# A nanobody interface on a DUF5648 domain-containing protein

The target, a DUF5648 domain-containing protein from Aspergillaceae: MVKYSNLFALITAAFGVTAAAAPTTSPSTPQPIVSLYRAFNPRIHDHFYTTNLAEYTNAVQNLGYSAEQTACRIHSTEQWATVPLYRLYSGSRTDHFYTTSAAERDSALQNSGYSDEGIAGYIYPADSSLRLPGLTPLYRLYSQQVMDHFFTVSQAERDNTIGRLGYYDEGIAGYVFPPE

The starting nanobody: QVQLQESGGGLVMTGGSLRLSCAVSGRNFRLKGAAWFRQAPGKEREFVSGMRWSSGKIYSADSVKDRFTISRDKTKNTVYLQMNSLKPEDTAVYYCAAGVTDLLYSSPDAPITYYWGQGTQVTVSS

The site consists mostly of target loops, notably Glu78 to Thr82 and Asp127 to Pro133, together with Ser101 and the helix beside it. Numbering is sequential along each chain and follows no antibody scheme. All structures and binding effects are computational predictions, with no experimental measurements behind them. Each variant carries substitutions in the binder and is compared with the current lead, initially the starting nanobody.

## CDR2 beside target Trp80

The first variant combines p.Gly50Met and p.Arg52Tyr. Binder Gly50 grazes target Trp80, while Arg52 lies against target Glu78 and Trp80, forms a salt bridge with Glu78 and hydrogen-bonds to the backbone of Gln79 and Thr82. Predicted binding drops sharply, and no reliable complex emerges. Crowding at 50 or the loss of charge at 52 could each be responsible.

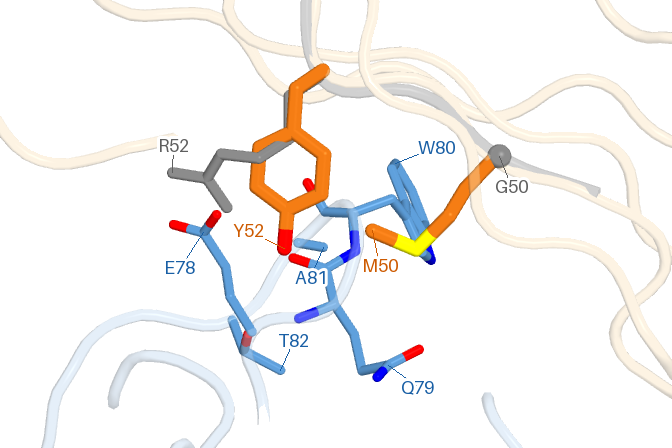
Substitutions p.Gly50Met and p.Arg52Tyr overlaid on the earlier pose near target Glu78 to Thr82, with old side chains gray, new ones orange and target residues blue. These views use one predicted model apiece and draw its polar contacts as dashes; the discussion ignores those that don't recur across predictions.

On its own, p.Gly50Leu replaces the glycine that brushes target Trp80. It is predicted to weaken binding severely, leaving the pose uncertain. There is probably too little room here for a bulky side chain, which would apply to methionine too.

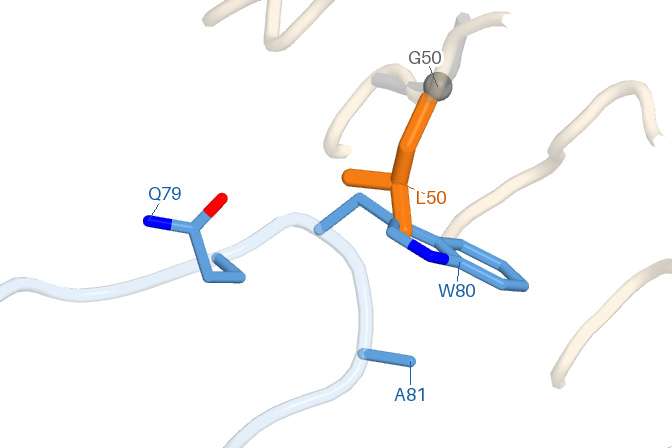
Substitution p.Gly50Leu overlaid on the earlier pose, with target Gln79, Trp80 and Ala81.

## CDR3 and the surroundings of target Trp80

The next variant pairs p.Ile58Thr with p.Tyr114Trp. Binder Ile58 has no stable target contact. Tyr114 rests against target Trp80, Ala81 and Ser128 to Leu130, hydrogen-bonding to the Ala81 backbone and, through its own backbone, to Ser129. In silico, affinity improves, and this variant becomes the current lead.

Trp114 keeps the packing on target Trp80, Ala81 and Leu130 and the bond to Ser129, but exchanges the Ala81 hydrogen bond for one to Ser128. Binder Ile112 gains a backbone-to-backbone bond with target Ser129, while binder Trp116 loses contact with target Leu130. The larger ring may fit better between the two target loops, although a contribution from Thr58, which makes no steady contact, cannot be excluded.

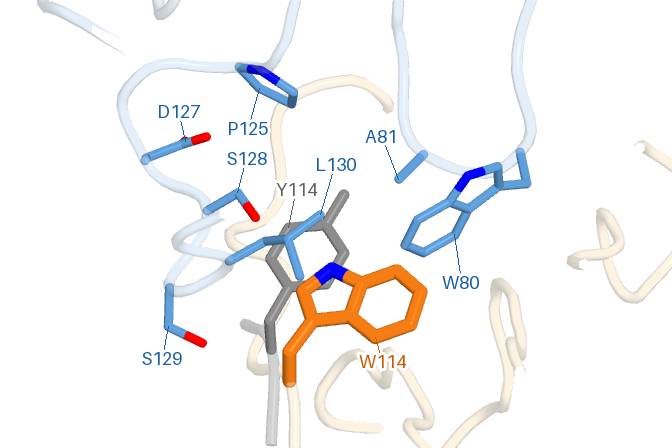
Substitution p.Tyr114Trp, with target Trp80, Ala81 and Asp127 to Leu130.

Substitutions p.Ala35Pro and p.Tyr59Leu both alter neighbors of target Trp80. Binder Ala35 sits against it, and Tyr59 covers target Glu78 to Trp80 and hydrogen-bonds to Glu78. The pair is notable for greatly impairing predicted binding, with no dependable pose. Proline may distort the binder's strand, and leucine lacks both the flat ring and the hydroxyl, but the effects are not separated.

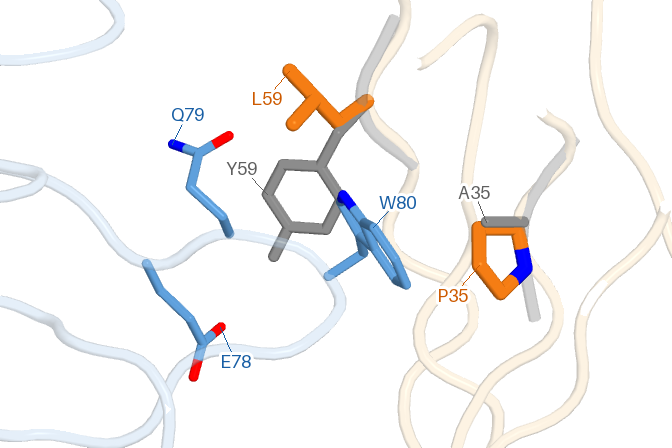
Substitutions p.Ala35Pro and p.Tyr59Leu overlaid on the earlier pose, with target Glu78, Gln79 and Trp80.

Substitution p.Ile112Asn changes the residue whose backbone pairs with target Ser129. Given this change, the binder is expected to bind less well. Asn112 only skims target Asp127 to Ser129, and the backbone pairing disappears, as does a hydrogen bond the lead makes from binder Asp109 to the target Ala102 backbone. Isoleucine may help hold CDR3 in shape.

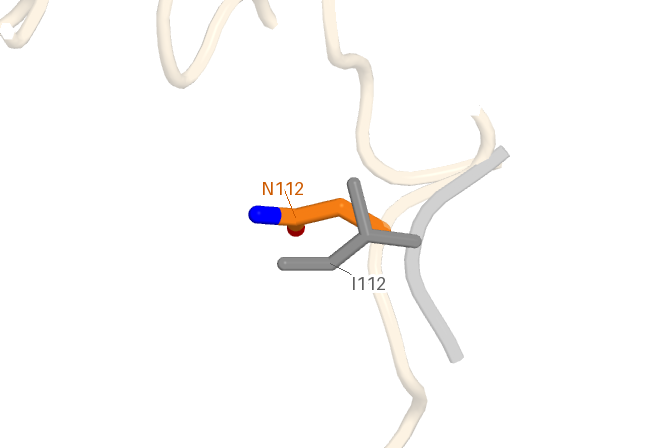
Substitution p.Ile112Asn, with no target residue close enough to be drawn.

Another variant joins p.Ala34Gly, at a position in marginal contact with target Trp80, to p.Arg52Tyr, at the salt bridge to target Glu78. The computed change in binding is a large decrease, without a credible complex. Glycine could loosen CDR1, but the arginine loss shared with the first variant is the likelier cause.

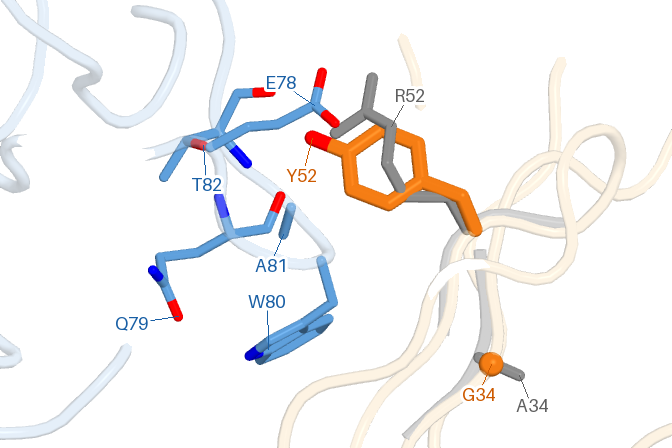
Substitutions p.Ala34Gly and p.Arg52Tyr overlaid on the earlier pose, with target Glu78 to Thr82.

Substitutions p.Ala35Glu and p.Ala110Lys introduce charges where binder Ala35 meets target Trp80 and Ala110 lightly touches target Asp127. Modelled binding falls steeply, and the pose is unresolved. Burying a carboxylate against tryptophan would plausibly be costly, though the lysine's role is unknown.

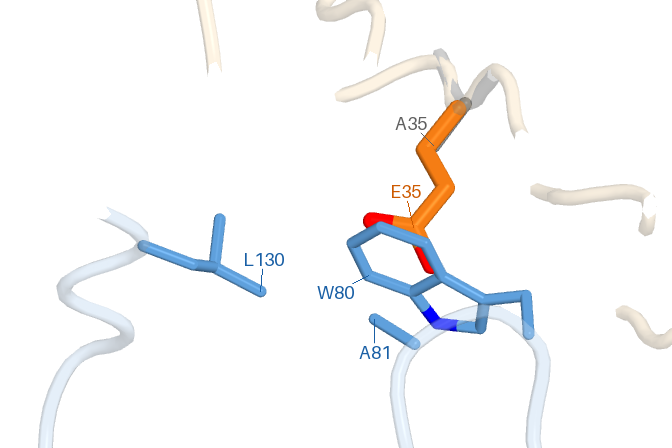
Substitution p.Ala35Glu overlaid on the earlier pose, with target Trp80, Ala81 and Leu130.

## Along CDR2 and CDR3

Substitution p.Ser54Asp alters a CDR2 residue with no lasting target contact. It has essentially no effect on predicted binding and is not retained. Asp54 also stays clear of the target, which probably explains why the charge is tolerated.

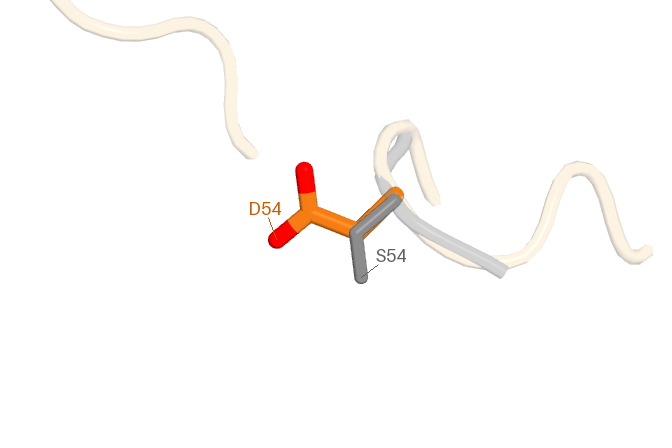
Substitution p.Ser54Asp, with no target residue close enough to be drawn.

Applied alone, p.Arg52Tyr replaces the side chain that engages target Glu78, Gln79, Trp80 and Thr82. In silico, affinity declines far below that of the current lead, and no trustworthy pose remains. This substitution could therefore account for both earlier results involving it. Tyrosine offers a packing surface, but presumably cannot replace arginine's positive charge and multiple hydrogen-bond donors.

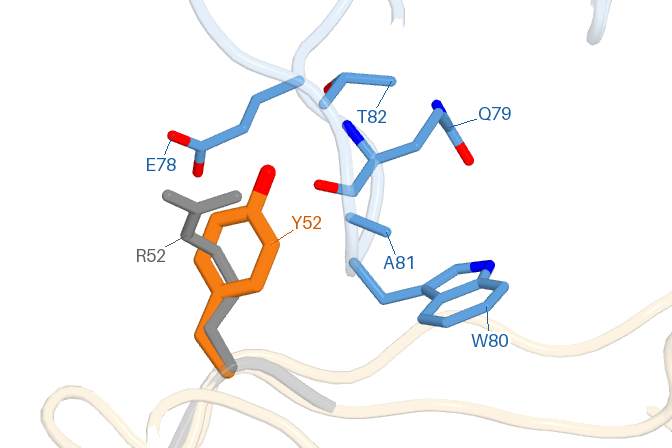
Substitution p.Arg52Tyr overlaid on the earlier pose, with target Glu78 to Thr82.

Substitutions p.Asp109Thr and p.Trp114Ala come together in CDR3. Binder Asp109 hydrogen-bonds to target Ser101 and the Ala102 backbone, while Trp114 spans target Trp80, Ala81 and Ser128 to Leu130. The variant is predicted to impair binding heavily and yields no convincing complex. Removing the ring probably leaves a cavity, and threonine may not sustain the aspartate's bonds; either could matter.

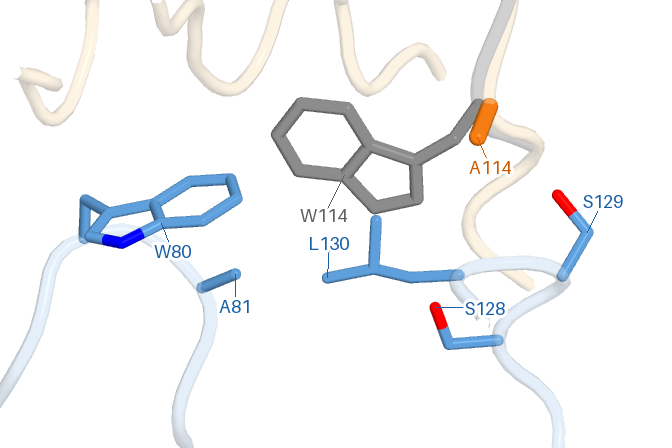
Substitution p.Trp114Ala overlaid on the earlier pose, with target Trp80, Ala81 and Ser128 to Leu130.

In the variant with p.Pro111Val and p.Ile112Arg, the outgoing proline grazes target Asp127 and the isoleucine pairs with the target Ser129 backbone. A binder with both changes is expected to bind worse. Val111 and Arg112 preserve those contacts, but binder Asp109 again loses its bond to target Ala102. Since both replacements of Ile112 share this loss, an indirect effect on loop shape is plausible, although losing the proline may contribute.

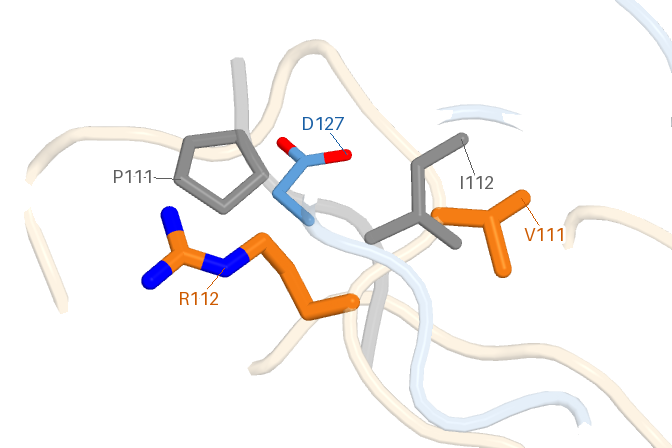
Substitutions p.Pro111Val and p.Ile112Arg, with target Asp127.

## CDR1 and the rim of the interface

Substitution p.Gly33Ser adds a small polar side chain at a CDR1 position with no consistent target contact. The computed change in binding is an increase, making this the current lead. Ser33 hydrogen-bonds to the target Trp80 backbone, and binder Ile112 now packs against target Ser128. Serine appears small enough to reach the backbone without crowding the site.

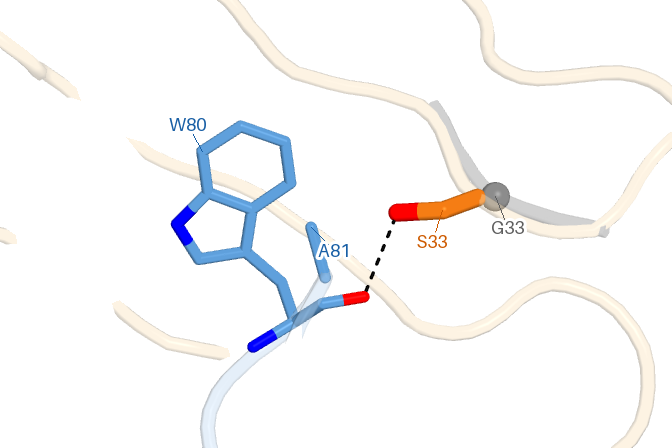
Substitution p.Gly33Ser, with target Trp80 and Ala81.

Next, p.Tyr59His accompanies p.Pro111Ser. Binder Tyr59 hydrogen-bonds to target Glu78 and lies against Gln79 and Trp80, while Pro111 is at the fringe of target Asp127. Predicted binding drops substantially, with no well-defined pose. The smaller, more polar histidine may cover the target loop poorly, or serine may make CDR3 too flexible.

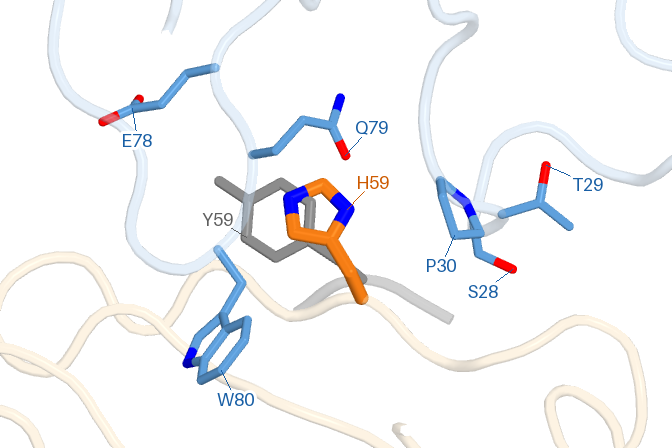
Substitution p.Tyr59His, with target Ser28 to Pro30 and Glu78 to Trp80.

Substitutions p.Ser33Asn and p.Tyr59Phe change the binder's hydrogen-bond partners for the target Trp80 backbone and Glu78, respectively. Together they leave predicted binding about unchanged and are not carried forward. The pose shifts, with Asn33 keeping the backbone bond and adding contact with target Ala81. Phe59 loses the hydrogen bond but packs along target Glu78 to Trp80. The ring may matter more than its hydroxyl, unless Asn33 is compensating.

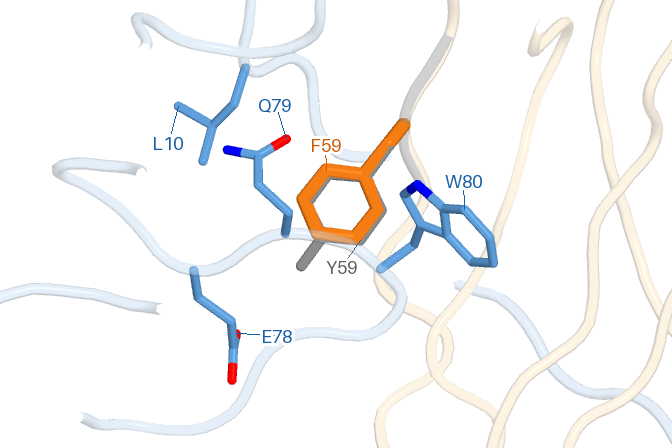
Substitution p.Tyr59Phe, with the earlier binder overlaid on the new pose beside target Glu78, Gln79 and Trp80.

Substitution p.Ser54Asp returns alongside p.Tyr105Asn, and neither original residue holds a steady target contact. In silico, affinity improves over the current lead, and both are kept. Neither new residue engages the target steadily, but binder Pro108 and Asp109 now pack against target Ala102. The earlier neutral result for Asp54 hints that Asn105 reshapes CDR3, but Asn105 is never tested alone, and direct contacts do not explain its role.

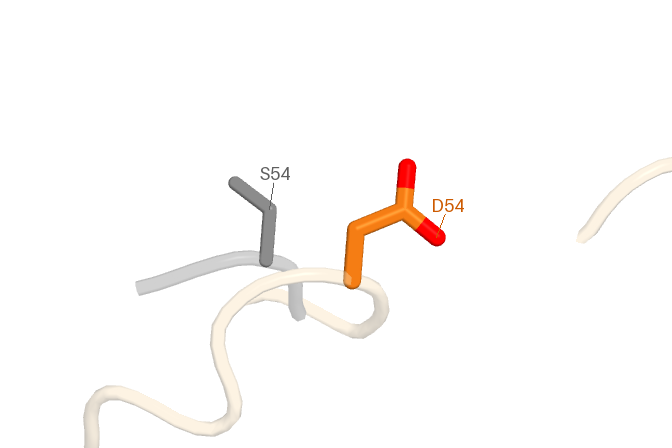
Substitution p.Ser54Asp, with no target residue close enough to be drawn.

## The interface as a whole

The best design carries p.Gly33Ser, p.Ser54Asp, p.Ile58Thr, p.Tyr105Asn and p.Tyr114Trp. It is predicted to bind far better than the starting nanobody, with a confidently modelled interface.

Its sequence: QVQLQESGGGLVMTGGSLRLSCAVSGRNFRLKSAAWFRQAPGKEREFVSGMRWDSGKTYSADSVKDRFTISRDKTKNTVYLQMNSLKPEDTAVYYCAAGVTDLLNSSPDAPITWYWGQGTQVTVSS

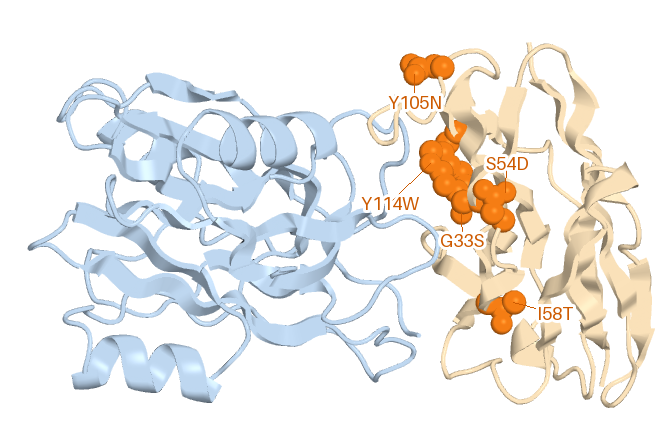
The final complex, with the target pale blue, the binder pale orange and side chains that differ from the start shown as orange spheres.

The predictions favor a binder that encloses target Trp80 with the aromatic Phe37, Phe47, Tyr59 and Trp114, while keeping positions 35 and 50 small. They favor arginine at binder position 52 for target Glu78 and the nearby backbone, and a compact hydrogen-bonding residue at 33, such as serine, for the Trp80 backbone. In CDR3, the favored arrangement has Trp114 reaching target Ser128 to Leu130, Ile112 pairing with the backbone of target Asp127 and Ser129, and Asp109 bonding to target Ser101 to Ala103.

The clearest changes to avoid are bulk at binder position 50, tyrosine at 52 and asparagine at 112. On evidence from paired substitutions only, the predictions also disfavor proline or glutamate at 35, leucine or histidine at 59, replacing Pro111 or Asp109, arginine at 112 and loss of the ring at 114.